# Designing a minibinder against a TIGR02391 family protein

A tryptophan on a helix is the landmark of this site on the TIGR02391 family protein of Antarcticimicrobium sediminis. The binder is a 70-residue helical miniprotein. All structures and outcomes here come from prediction and scoring, and none has been confirmed by experiment.

Target sequence: MARRLNKDLLHPAIAEKVWLAFVRGDFAEAVFTAMCTVEVAVREAGGLAQKQVGTKLMQAAFGQGGPLRDPEANAAEQDRLMHLFIGAMGSYKNPYSHRNVALEDAGEATEIVTLARHLLRIVDARRPALQERQTDEA

Starting binder: SEDEEKLRAFLEDAEPVLEKLAKSENKYLQEAYPALKQRVENVKQNKDPAIISKEIDNLNIALDMYKARQ

Backbone model:
């Protein structure tokens, strides 16, 4: 089968640090670092407080009235997107997770980091259009 | 054998990367050099073909990521 994956599987925000973890064989650390980067990106894009973390942060960002929620889209679809972020944080950001502790396969780690890359692309697309809003308000 | 060819191909790919990492000014790439060097040496010294093959597969993913970003 022809290779269909982007040769650069790493989001620019996570590239060198996550790559170092791959080189060390620290696949749980690679996944944790990538998902922590998602958490930080969500907090920053949503203008949310530094104390907000984890699944509660995703609820605040993508939930009803949240800064990353699309209020004009179908509400059930927005709730499912919120739960995607909640599930990713709950499943992969915890360094004591049984899945993360047992992770010894670089291929599996790549798949999870690719999920983090996709979540970061969603966050980038959902930024409250600061560029757009700044232009409109100038 | 297939195992010997796999090891040879891996070493041919790994050695140029080690040379570039040794000259890097990026702090994460500087830390990657001794880590990669040690794992390459471990592969060369290990005698269990299954362990070697698995380690090569994992390291090839990292090497491919590096080359894709060059």
């Amino acid at each position: 089968m022809a290779r269909r994956l982007n040769k650069d599987l790493l989001h620019p925000a996570i590239a060198e640090k996550v790559w170092l973890a791959f080189v060390r064989g620290d696949f749980a650390e690679a996944v944790f670092t990538a998902m922590c980067t998602v958490e930080v990106a969500v907090r920053e894009a949503g203008g949310l407080a530094q104390k907000q973390v984890g699944t509660k942060l995703m609820q605040a960002a993508f939930g009803q009235g949240g800064p990353l929620r699309d209020p004009e889209a179908n509400a059930a679809e927005q709730d499912r997107l919120m739960h995607l972020f909640i599930g990713a944080m709950g499943s992969y950001k915890n360094p004591y997770s049984h899945r993360n502790v047992a992770l010894e396969d670089a291929g599996e780690a790549t798949e999870i980091v690719t999920l983090a890359r996709h979540l970061l692309r969603i966050v980038d697309a959902r930024r409250p259009a600061l560029q757009e809003r700044q232009t409109d308000e100038a | 054998s297939e195992d010997e060819e796999k090891l040879r191909a891996f070493l041919e790919d790994a050695e140029p990367v080690l040379e570039k990492l040794a000259k890097s000014e990026n702090k994460y790439l500087q830390e990657a050099y001794p880590a990669l060097k040690q794992r390459v040496e471990n592969v060369k010294q290990n005698k269990d073909p299954a362990i070697i093959s698995k380690e090569i597969d994992n390291l090839n993913i990292a090497l491919d990521m590096y080359k894709a970003r060059q």

That tryptophan, target W19, lies near the nonpolar L20, F22 and V23 and the charged E16 and R24. Each round applies binder changes to the working design, the best so far, and is compared with it.

## Round 1: E31G + K54R

Problem: Binder E31 touches target L20 and forms a salt bridge with R24, while binder K54 pairs with target D105. How do glycine and arginine fare?

Solution: Predicted binding is weaker. G31 hardly reaches the target and R54 holds no steady contact. Either lost salt bridge could be responsible.

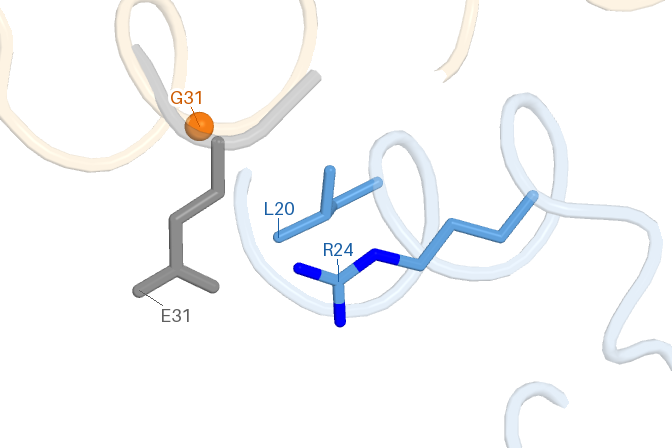
E31G beside target L20 and R24, with the old side chain gray, the new one orange and target residues blue. Only one of the repeated predictions is pictured each time, with dashes for its possible hydrogen bonds; the text counts only contacts that most of the models share.

## Round 2: Y28R + A68V

Problem: Binder Y28 rests on target E16, K17 and L20, and binder A68 on target K7. What do arginine and valine do?

Solution: The pair scores below the working design. R28 pairs with target E16 but leaves K17, and V68 adds target N6. Binder E31 loses its bridge to target R24, which may outweigh the additions.

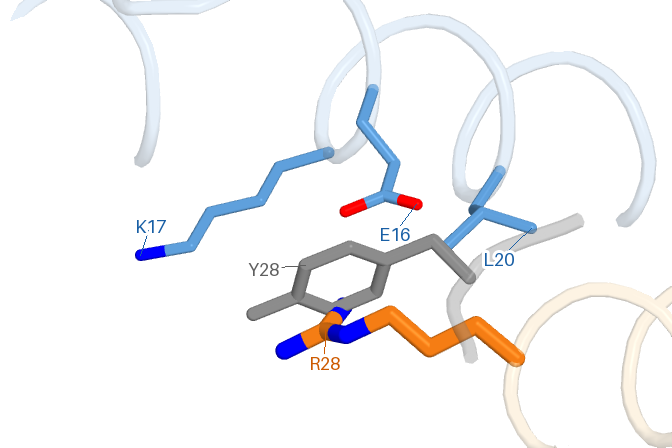
Y28R with target E16, K17 and L20.

## Round 3: I61V + A62P

Problem: Binder I61 touches target A106, and the backbone of binder A62 hydrogen-bonds to target W19. What follows with valine and proline?

Solution: A predicted gain, so both are carried forward. V61 adds target F22, while P62 keeps the bond and nestles against W19, F22 and V23. Fuller nonpolar packing probably helps, though neither change is tested alone.

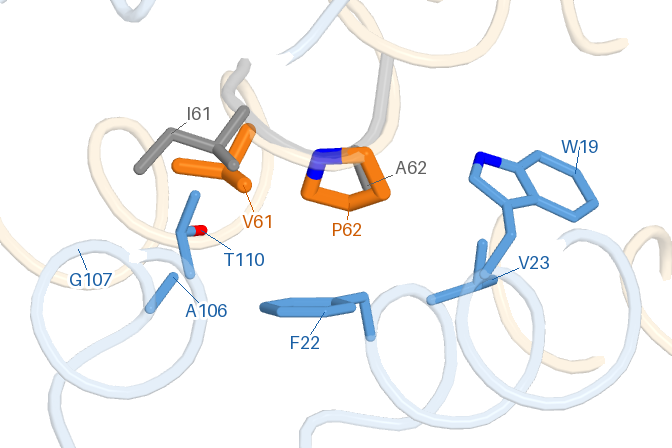
I61V + A62P among target W19, F22, V23, A106, G107 and T110.

## Round 4: L29H + A32G

Problem: Binder L29 and A32 both lie against target W19. How do histidine and glycine compare?

Solution: The score is about level, and neither is kept. H29 stays on W19, G32 only grazes it, and binder R69 gains a salt bridge to target E16. Opposing effects may cancel.

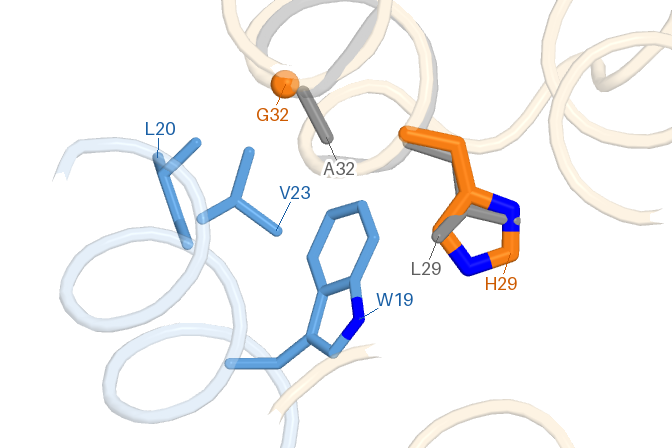
L29H + A32G near target W19, L20 and V23.

## Round 5: P16T

Problem: Binder P16, in helix 1, has no steady target contact. Does threonine matter here?

Solution: Predicted binding is essentially unchanged, and proline stays. T16 also sits away from the interface, which likely explains the tie.

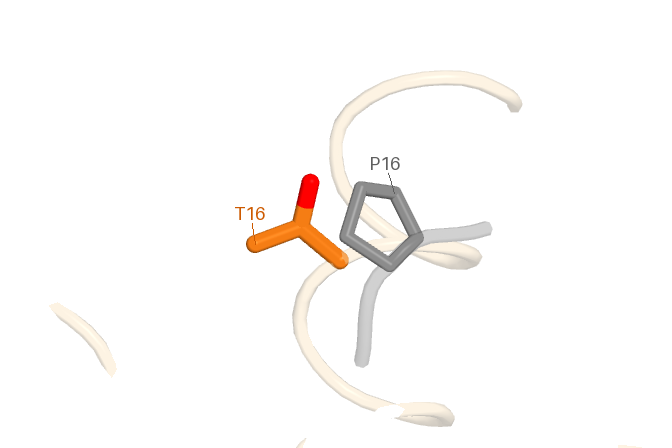
P16T, with no target residue close enough to draw.

## Round 6: A32G + R39W

Problem: Binder A32 touches target W19. Binder R39 hydrogen-bonds to the backbone of target F22 and V23 and leans on R24. What about glycine and tryptophan?

Solution: The predicted loss is large. G32 has little contact, and W39 touches V23 without the backbone bonds. Losing those bonds plausibly adds to the cost of removing alanine's methyl group.

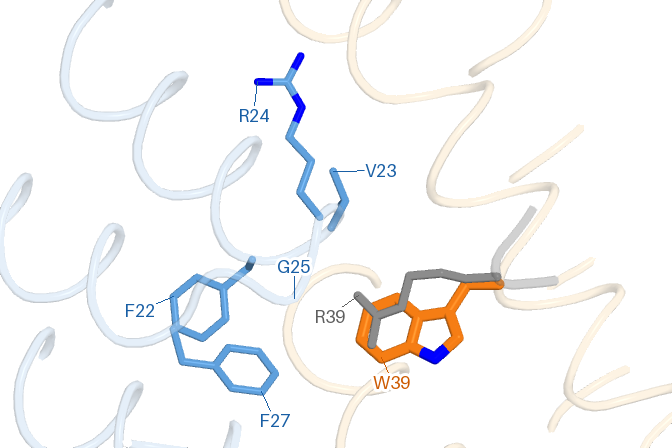
R39W with target F22, V23, R24, G25 and F27.

## Round 7: E31K + Y66N

Problem: Binder E31 pairs with target R24 and touches L20, while binder Y66 lies on target W19. How do lysine and asparagine perform?

Solution: This variant is inferior by the score. K31 keeps L20 but loses the bridge, and N66 scarcely meets W19. Both the reversed charge and the missing ring could hurt.

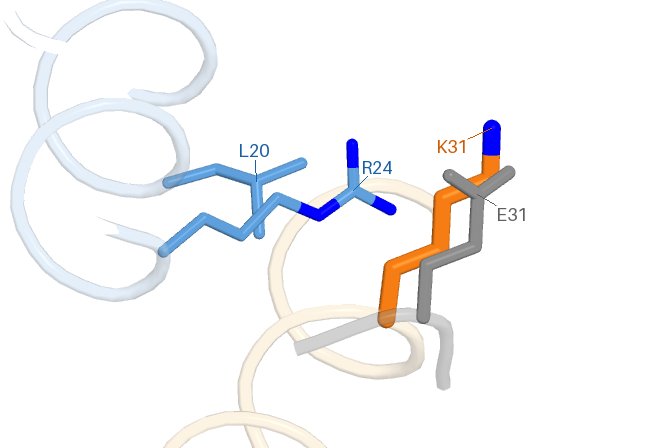
E31K beside target L20 and R24.

## Round 8: Y66F

Problem: Binder Y66 presses against target W19. What happens without its hydroxyl?

Solution: The two score alike, and tyrosine remains. F66 still contacts W19, suggesting that the ring does the work.

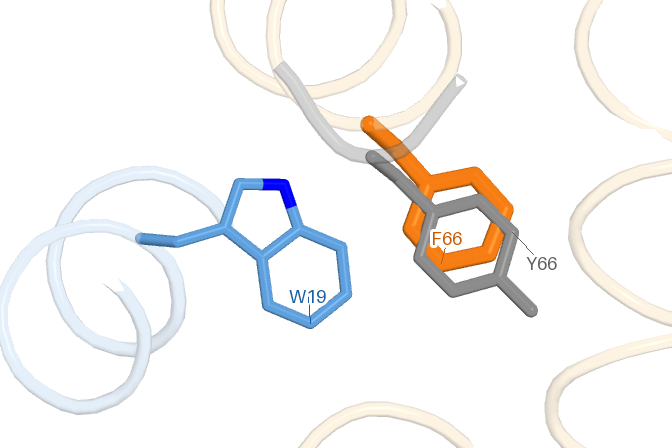
Y66F against target W19.

## Round 9: Y28H + R39H

Problem: Binder Y28 covers target E16 and K17, and binder R39 bonds to the backbone of target F22 and V23. How does histidine serve in both places?

Solution: Predicted binding is weaker. H28 keeps its contacts and adds a hydrogen bond to E16, but H39 holds only the V23 bond. Its shorter reach may be the cost.

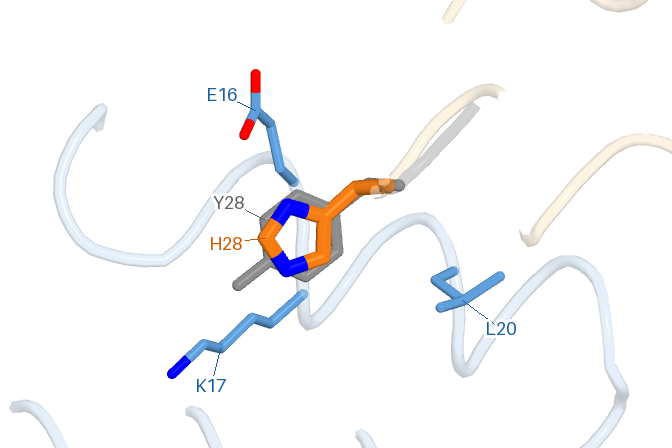
Y28H with target E16, K17 and L20.

## Round 10: L21Y

Problem: Binder L21 meets target W19 from helix 1. What does tyrosine do there?

Solution: It scores far below the working design. Y21 still touches W19, while binder N26 loses a hydrogen bond to target E16. The bulkier ring may disturb the fit, but the contacts do not fully explain the drop.

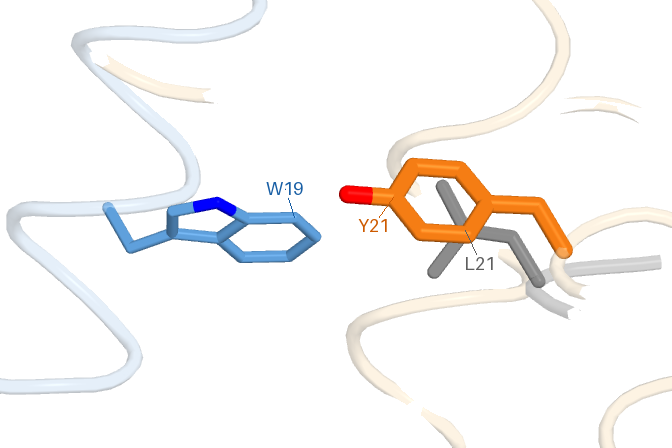
L21Y next to target W19.

## Round 11: A32S + Y66I

Problem: Binder A32 and Y66 both contact target W19. How do serine and isoleucine fare?

Solution: A large predicted loss results. The binder cannot be placed with confidence, so new contacts are unknown. Disturbed packing around W19 is plausible, with neither change singled out.

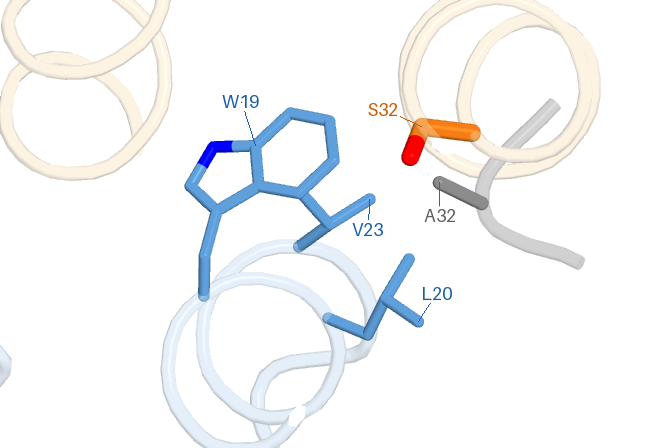
A32S near target W19, L20 and V23.

## Round 12: N58I

Problem: Binder N58 touches target F27 and A106 and hydrogen-bonds to the backbone of E104 and A106. What is the effect of isoleucine?

Solution: The score hardly moves, and asparagine stays. I58 loses the bonds and merely brushes F27. New packing elsewhere, including binder V17 on target W19, may compensate.

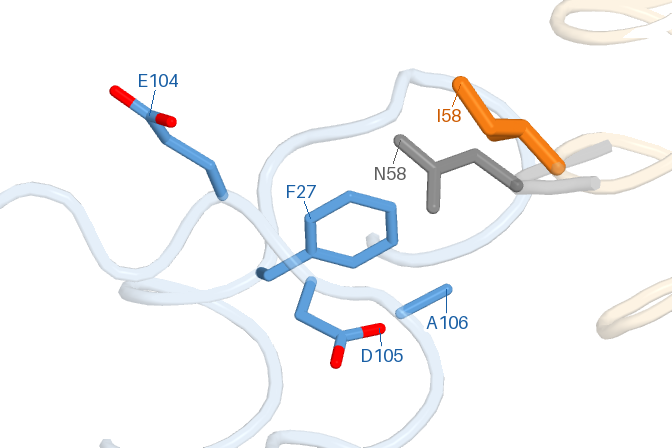
N58I with target F27, E104, D105 and A106.

## Round 13: L59M

Problem: Binder L59 only skims target V23. Does methionine make a difference?

Solution: Predicted binding stays about the same, so leucine is retained. M59 finds no lasting contact, and the position seems peripheral.

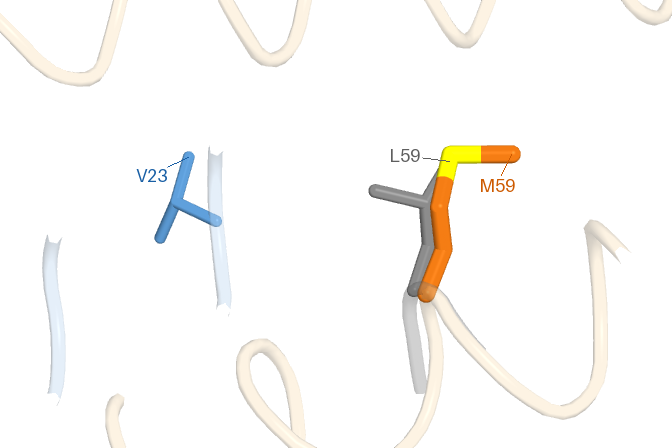
L59M near target V23.

## Round 14: L29H

Problem: Binder L29 sits against target W19. What does histidine do on its own?

Solution: It is superior by the score and joins the working design. H29 keeps the W19 contact, and binder R69 again pairs with target E16, a possible indirect benefit. In hindsight, A32G probably masked this gain in round 4.

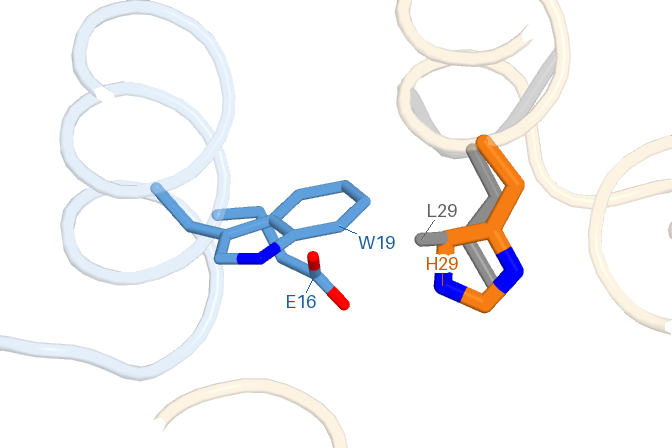
L29H with target E16 and W19.

## Round 15: R39E

Problem: Binder R39 bonds to the backbone of target F22 and V23 and touches R24. What follows a charge reversal?

Solution: The outcome is a predicted loss. E39 makes only glancing contact with V23. Glutamate cannot donate hydrogen bonds to backbone carbonyls, and tryptophan and histidine also lost some or all of them, so arginine's long, multi-donor side chain seems important.

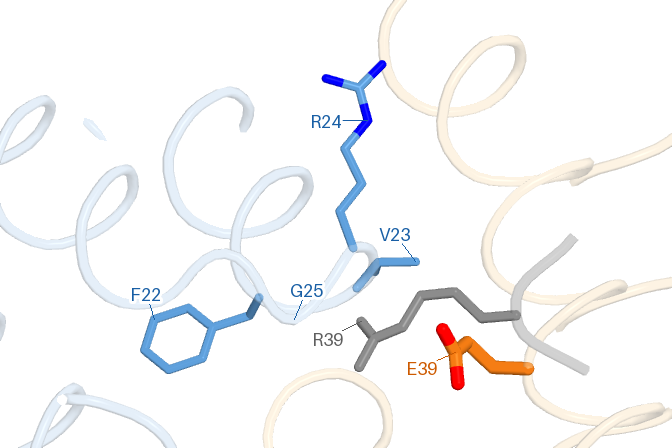
R39E with target F22, V23, R24 and G25.

## Round 16: L36W + R69I

Problem: Binder L36 lightly touches target V23, and binder R69 pairs with target E16. How do tryptophan and isoleucine compare?

Solution: Predicted binding is much weaker. W36 rests on V23, while I69 loses the bridge and only brushes target A15 and W19. The missing charge pair, crowding by W36, or both may be responsible.

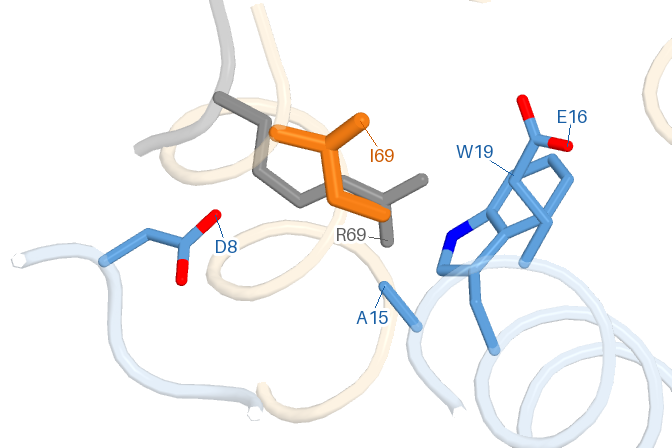
R69I near target D8, A15, E16 and W19.

## What this target wants

The best design comes from round 14 and carries L29H + I61V + A62P. It scores far above the start, with a confidently predicted interface.

Final binder: SEDEEKLRAFLEDAEPVLEKLAKSENKYHQEAYPALKQRVENVKQNKDPAIISKEIDNLNVPLDMYKARQ

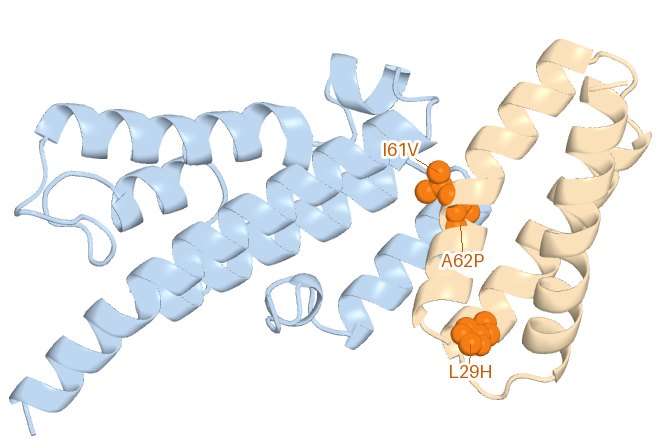
The final complex, with the target pale blue, the binder pale orange and side chains that differ from the start as orange spheres.

The predictions favor a snug enclosure of target W19: leucine at binder 21, histidine at 29, alanine at 32, and tyrosine or phenylalanine at 66. Binder V61 and P62, favored as a pair, extend the packing onto target F22 and V23, supported by the untested M65.

Around this core, the predictions favor binder R39 for the target backbone at F22 and V23. They also lean toward binder E31, K54 and R69 opposite target R24, D105 and E16, and binder Y28 over target E16 and K17, though these four were only changed in pairs. Binder positions 16, 58 and 59 tolerate the substitutions tried.

The predictions argue against tyrosine at binder 21, replacing R39, and probably glycine at 32. Combinations that break the salt bridges or strip packing from target W19 are also best avoided.